Researcher: The target is the LWR-salt protein from Haloferacales: MQANYVFRVTIRIDPSEVRLDPNTFETICRLPAATPGADGWLFFQHNLWRGDVADADHMRALLTDTLGAEVIEASFSELETDAAYRAALESEIETDLSRFNADSVEAVLHQHLGSSIHIRGSEAISGDE

The starting minibinder is: SAEEVLERLIASFPKLKGNNPEDIREVRELLESPEAQEVMEKYADDKNVQAFFQLIRQALERQ

Computed backbone of the complex, before any changes:
């Protein structure tokens, strides 16, 4: 099972002694999602709110370190997932639902990810609901 | 100049989001040019420049 948190980022290129125009570009950064229940699986709870970045300064620093390049802007695009990961995530949330202060697994996912979940393969999406 | 090629590559990066074969060919040719190689060597110790070349190369490979 595989999933990624997908971010749209703006990167600045500013080599010494040269003034560039343009000096930024936008790209996509994919962060591998931890297996539900493993260390770091609560990334969505700690970093995302209503389908976007909860703390802009923290996320820019995290993505700068991840990419090895200066990230000056970042926005959340989606959780890109297969059906198996989505099912495992839902199961793990349900196991300790009270920790999320929400009435259902669906409410937890919407609260943090919004409607920004993309399941690879339409047939897998249909079969995994 | 080498810096002008770097600026052209940065400006051309958005063209790789589409699937226009002519745009992709033009960016690939620019990236493979001697001037682009000169930029990579001149800024070998600049992490942002090196990351840019890695990312543009990855974007071209997805085509």
């Amino acid at each position: 099972m595989q999933a990624n948190y997908v971010f749209r980022v703006t990167i600045r290129i500013d080599p010494s002694e040269v003034r560039l125009d343009p000096n930024t570009f936008e790209t996509i950064c994919r962060l591998p999602a931890a297996t539900p229940g493993a260390d770091g699986w609560l990334f969505f709870q700690h970093n995302l709110w209503r389908g976007d970045v909860a703390d802009a300064d923290h996320m820019r620093a995290l993505l700068t370190d991840t990419l090895g390049a200066e990230v000056i802007e970042a926005s959340f695009s989606e959780l890109e997932t297969d059906a198996a990961y989505r099912a495992a995530l839902e199961s793990e949330i349900e196991t300790d639902l009270s920790r999320f202060n929400a009435d259902s697994v669906e409410a937890v996912l919407h609260q943090h990810l919004g409607s920004s979940i993309h399941i690879r393969g339409s047939e897998a999406i249909s079969g995994d609901e | 100049s080498a810096e002008e090629v770097l600026e052209r590559l940065i400006a051309s990066f958005p063209k790789l989001k589409g699937n226009n074969p002519e745009d992709i060919r033009e960016v690939r040719e620019l990236l493979e040019s001697p001037e682009a190689q000169e930029v990579m060597e001149k800024y070998a110790d600049d992490k942002n420049v090196q990351a840019f070349f890695q990312l543009i190369r990855q974007a071209l490979e997805r085509q």

Where do they meet?

Modeller: The helical binder lies against the target's strands and loops from Ile11 to Arg30, and a second stretch from Leu67 to Glu70. Every structure and outcome here is computed, with nothing measured at the bench.

Researcher: In the binder's first helix, Glu3 touches target Val18, Glu7 meets Leu20 and Asp21, and Ala11 meets Pro22. In the fourth, Lys47 grazes target Gly68. Is Glu3Lys/Glu7Arg/Ala11Arg/Lys47Leu a good idea or a bad one?

Modeller: Predicted binding drops, and the binder has no reliable placement. Losing Glu7's hydrogen bond to the target's Asp21 backbone may matter, but this round cannot single out a cause.

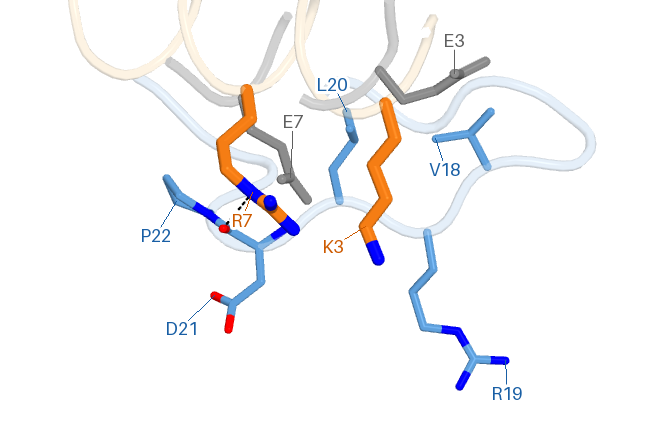
Glu7Arg and Glu3Lys by target Val18 to Pro22, with old side chains gray, new ones orange and target residues blue. The close-ups each come from a single predicted structure, whose polar contacts are dashed; the text follows the consensus of the predictions, so the two can differ.

Researcher: Binder Phe13 rests on target Phe25 and Thr27. Does Phe13Ile impair binding?

Modeller: No, predicted binding is left intact. Isoleucine keeps the Phe25 contact, suggesting a ring is dispensable here. The baseline stays.

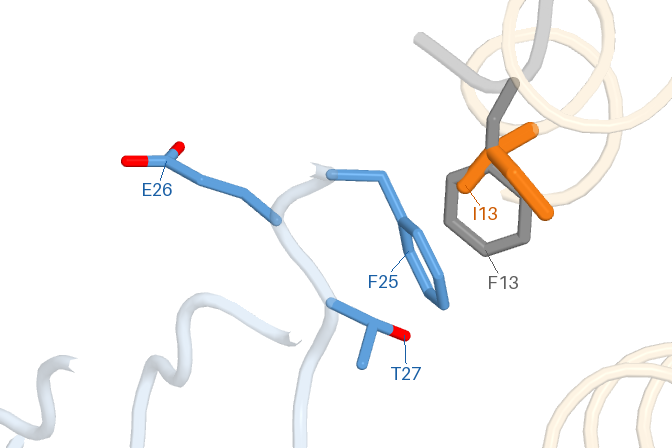
Phe13Ile beside target Phe25, Glu26 and Thr27.

Researcher: Binder Ala11 touches target Pro22, and Tyr43, in the third helix, covers Pro15 and Val18. Does Ala11Arg/Tyr43Phe make it bind better?

Modeller: Yes, modelled binding goes up, and both changes enter the baseline. Arg11 stays against Pro22, and Phe43 against Val18. Arginine offers more contact surface, and phenylalanine may suit a nonpolar neighbour, but their contributions cannot be separated.

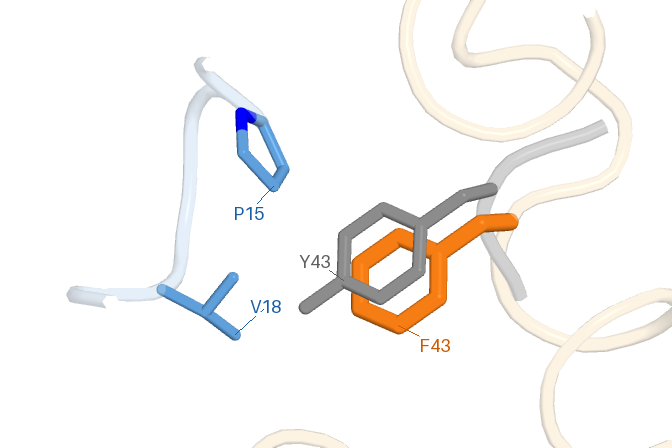
Tyr43Phe near target Pro15 and Val18.

Researcher: Binder Glu3 leans on target Val18. Should Glu3Lys alone be avoided?

Modeller: No, it boosts predicted binding, so we keep it. Lysine retains Val18 and hydrogen-bonds to the target's Arg19 backbone. Its amine can donate to a carbonyl as glutamate cannot, which probably explains the gain.

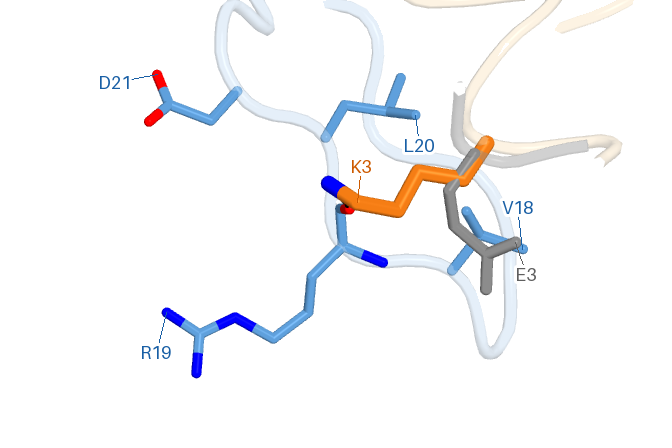
Glu3Lys beside target Val18 to Asp21.

Researcher: Binder Arg62, in the fourth helix, sits near the like-charged target Arg30. How would Arg62Ala compare?

Modeller: Expected affinity is roughly unchanged, so the baseline stays. Alanine makes no lasting contact, and the repulsion it removes apparently costs little.

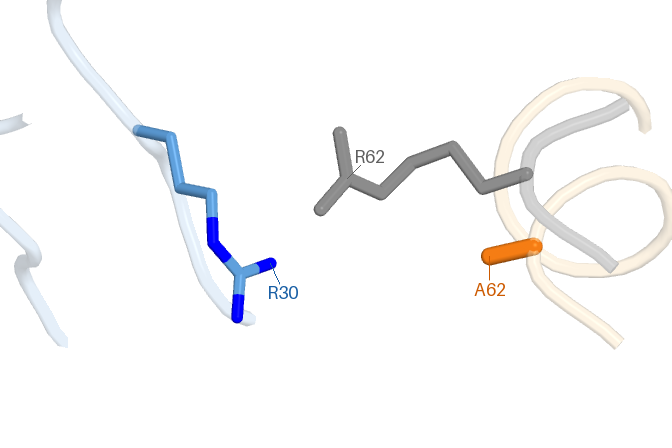
Arg62Ala near target Arg30.

Researcher: Binder Lys3 has that Arg19 bond, and Ala51 sits against target Ala69. Is Lys3Arg/Ala51Leu a good idea?

Modeller: Predicted binding drops. Arg3 keeps Val18 but loses the hydrogen bond, while Leu51 only skims target Leu67 to Ala69. Either the missing bond or the added bulk could be responsible.

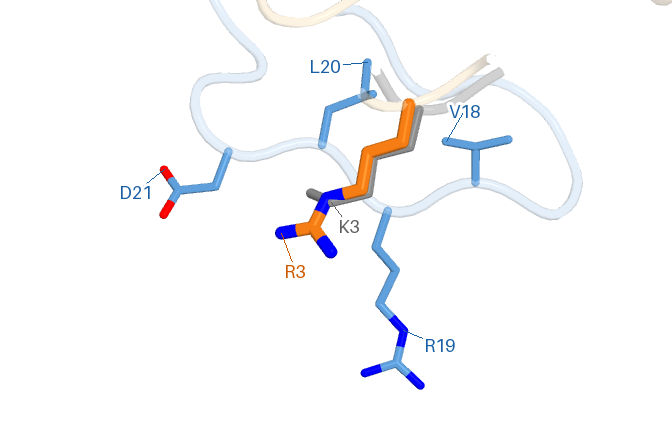
Lys3Arg beside target Val18 to Asp21.

Researcher: Binder Lys3 and Glu7 hold the target's Val18 to Pro22 loop, Gly18 has no regular partner, and Arg62 faces target Arg30. Does Lys3Met/Glu7Arg/Gly18Ser/Arg62Gly impair binding?

Modeller: Yes, severely in the prediction, with no trustworthy arrangement of the complex. Methionine cannot make lysine's backbone bond, and Glu7Arg again accompanies a lost pose, though neither is isolated.

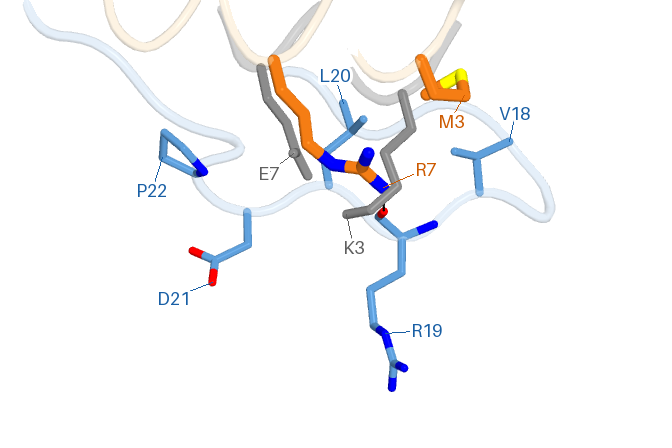
Glu7Arg and Lys3Met by target Val18 to Pro22.

Researcher: Binder Phe13 contacts target Phe25 and Thr27, Lys17 brushes Glu26, and binder Val27 and Gln63 have no steady partners. Does Phe13Gln/Lys17Asp/Val27Ile/Gln63Asn improve binding?

Modeller: No, computed binding stays about the same, and none is kept. Gln13 lies against target Phe25 and Glu26, Asp17 forms a salt bridge with target Arg8, and the other two remain unengaged. Lost contacts at binder Asp46 may offset the gains.

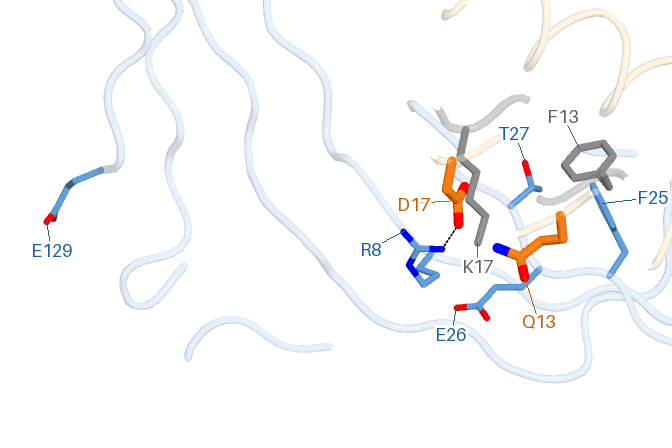
Phe13Gln and Lys17Asp with target Arg8, Phe25, Glu26 and Thr27.

Researcher: Binder Lys17 brushes target Glu26, while Leu55, in the fourth helix, just reaches Ile11, Phe25, Leu67 and Ala69. Should Lys17Asp/Leu55Met be avoided?

Modeller: No, the pair boosts predicted binding and joins the baseline. Asp17 now hydrogen-bonds to target Thr27 and the Ile28 backbone. Met55 settles onto target Ile11 and Phe25, and binder Ile10 and Pro14 also gain Phe25. Flexible methionine may fill this hydrophobic patch better, but the credit is shared.

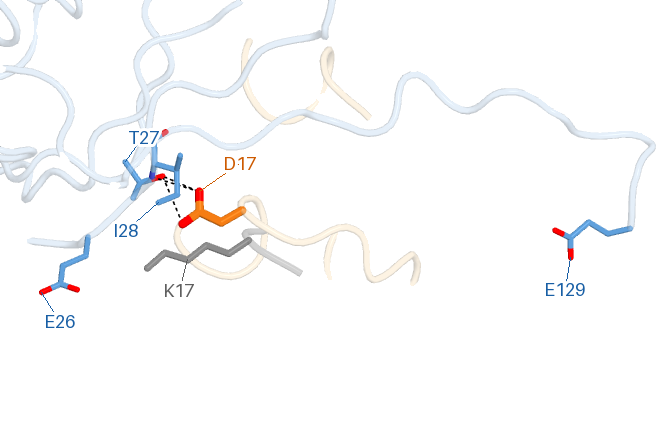
Lys17Asp near target Glu26, Thr27 and Ile28.

Researcher: Binder Ile24 and Glu41, in the second and third helices, make no persistent target contact. How would Ile24Val/Glu41Arg compare?

Modeller: Predicted affinity is comparable, probably because neither replacement engages the target. We leave them out.

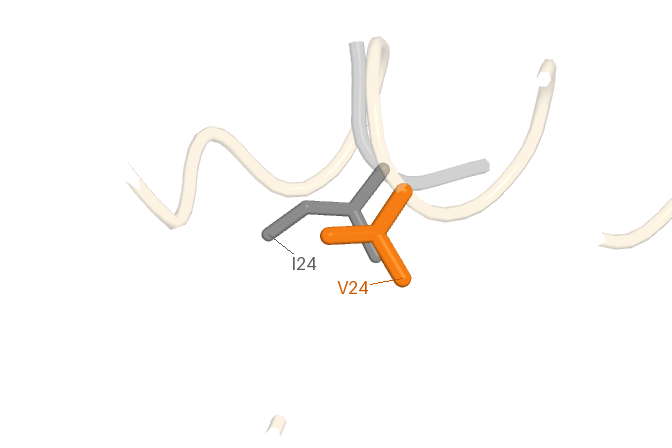
Ile24Val, with no target residue close enough to draw.

Researcher: Binder Leu6 touches target Leu20, Glu7 spans Leu20 to Pro22, Phe13 meets Phe25 and Thr27, and binder Asn48 grazes Ile13 and Asp14. Leu6Phe/Glu7Gln/Phe13Lys/Asn48Ala: good or bad?

Modeller: Modelled binding drops sharply. Phe6 adds target Ile13 and Pro15, Gln7 keeps the Asp21 bond, and Ala48 reaches Ala69. However, Lys13 disengages, Lys3 loses its hydrogen bond, and binder Ile10 loses Asn23 and Phe25. The new contacts seem unable to repay those losses along the first helix.

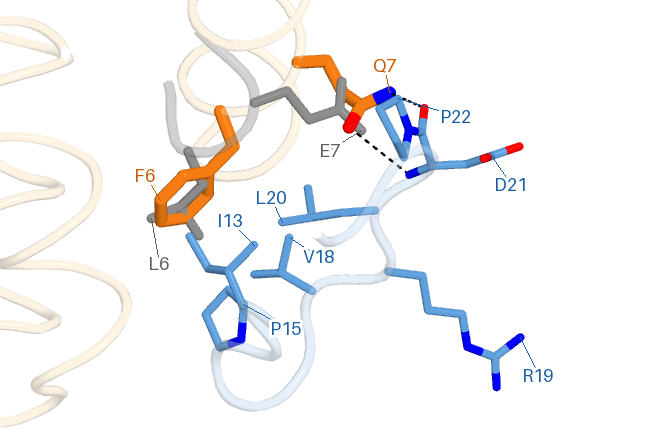
Glu7Gln and Leu6Phe by target Ile13, Pro15 and Val18 to Pro22.

Researcher: Binder Leu6 meets target Leu20, Asp17 bonds to Thr27 and Ile28, Phe43 covers Pro15 and Val18, and Phe52 covers Ile13 and Phe25. Does Leu6Ala/Asp17Tyr/Phe43Met/Phe52Lys impair binding?

Modeller: Yes, predicted binding is badly impaired, and no dependable pose emerges. Placing a charge against hydrophobic residues, shrinking Leu6 and removing Asp17's carboxylate are all plausible causes.

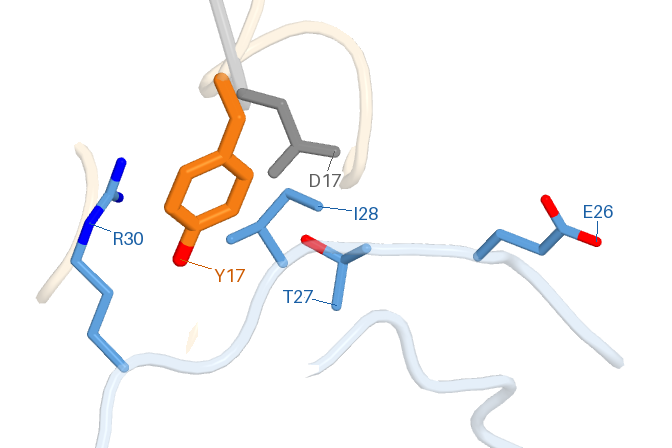
Asp17Tyr, laid onto the earlier design's pose, near target Glu26, Thr27, Ile28 and Arg30.

Researcher: With binder Leu6 on target Leu20, and Phe43 on Pro15 and Val18, does Leu6Met/Phe43Val improve binding?

Modeller: No, it is predicted to bind far worse. Met6 retains Leu20, but Val43 leaves both partners and merely brushes target Glu17. That points toward valine being too short, although Leu6Met may contribute.

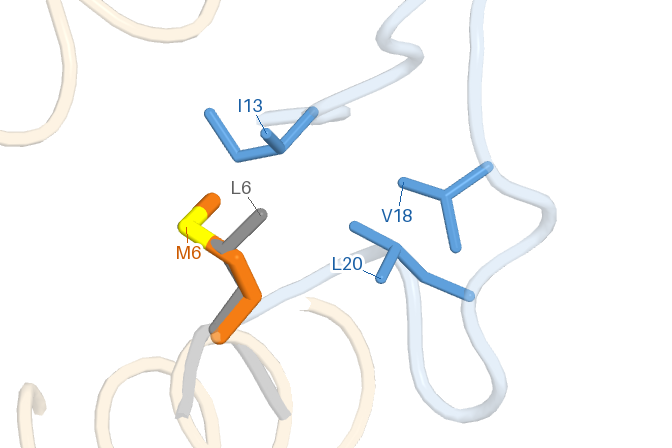
Leu6Met near target Ile13, Val18 and Leu20.

Researcher: Binder Met55 rests against target Ile11 and Phe25. Should Met55Val be avoided?

Modeller: Yes, expected binding falls steeply. Valine keeps Phe25 but misses Ile11, and binder Ile10 and Pro14 lose Phe25. This position appears to need length as well as hydrophobicity, and branched valine also suits a helix less well.

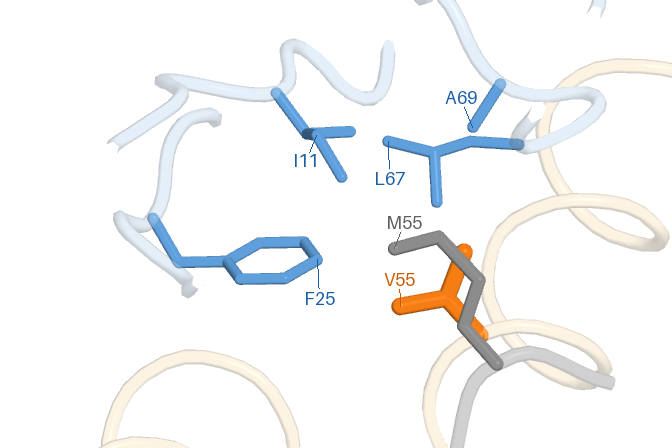
Met55Val with target Ile11, Phe25, Leu67 and Ala69.

Researcher: Binder Ile10 nestles among target Ile13, Pro22, Asn23 and Phe25, while Arg62 currently has no stable contact. How would Ile10Tyr/Arg62Asn compare?

Modeller: Predicted affinity is much lower, with no convincing placement. Since position 62 tolerated alanine, the likelier cause is tyrosine crowding a snug site.

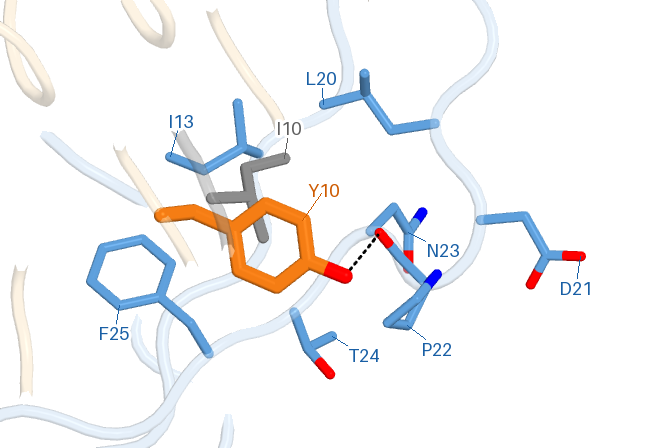
Ile10Tyr with target Ile13 and Leu20 to Phe25.

Researcher: Binder Phe13 touches target Phe25 and Thr27, Asn48 grazes Ile13 and Asp14, Phe52 covers Ile13 and Phe25, and Ala59 has no steady partner. Is Phe13Thr/Asn48His/Phe52Leu/Ala59Lys a good idea?

Modeller: Predicted affinity rises, and all four are kept. Thr13 retains Phe25, and Leu52 keeps both partners. His48 lies along target Asp14 and Pro15, bonding to the Asp14 backbone, while Lys59 hydrogen-bonds to Thr27 and the Ile28 backbone. These added bonds may explain the gain, but no change is isolated.

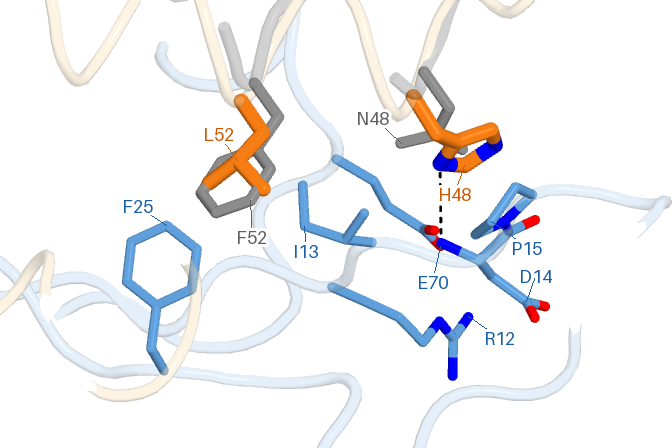
Asn48His and Phe52Leu with target Arg12 to Pro15, Phe25 and Glu70.

Researcher: Which design comes out best overall?

Modeller: That one, with a confidently modelled interface and far better predicted binding than the start: SAKEVLERLIRSTPKLDGNNPEDIREVRELLESPEAQEVMEKFADDKHVQALFQMIRQKLERQ

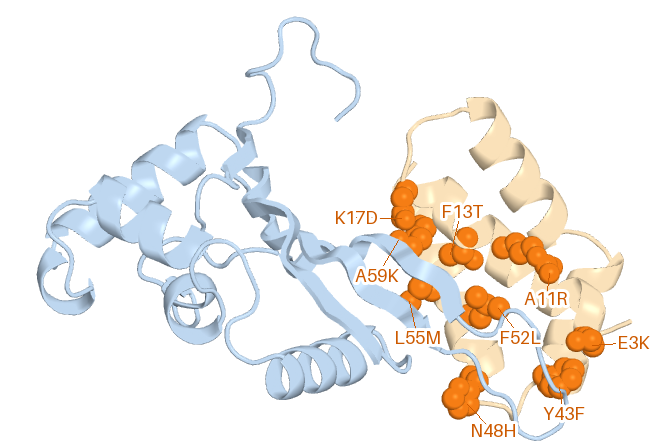
The final complex, target pale blue and binder pale orange, with side chains that differ from the start as orange spheres.

Researcher: So what does this target want?

Modeller: The predictions favor hydrophobic cover of target Ile11, Ile13 and Phe25, supplied by binder Ile10, a long Met55, and leucine or phenylalanine at 52. Binder Leu6 and an aromatic residue at 43 cover target Leu20 and Val18.

Around that core, they favor polar side chains that reach the target's backbone: Lys3 to Arg19, Glu7 and Arg11 to Asp21, His48 to Asp14, and Asp17 and Lys59 to Ile28. Only Lys3's gain is shown alone. Binder positions 13 and 62 allow some latitude.

The clearest thing to avoid is shortening position 55. Arginine at 7, tyrosine at 10, valine at 43 and lysine at 52 also look unfavorable, though each appears only alongside other changes.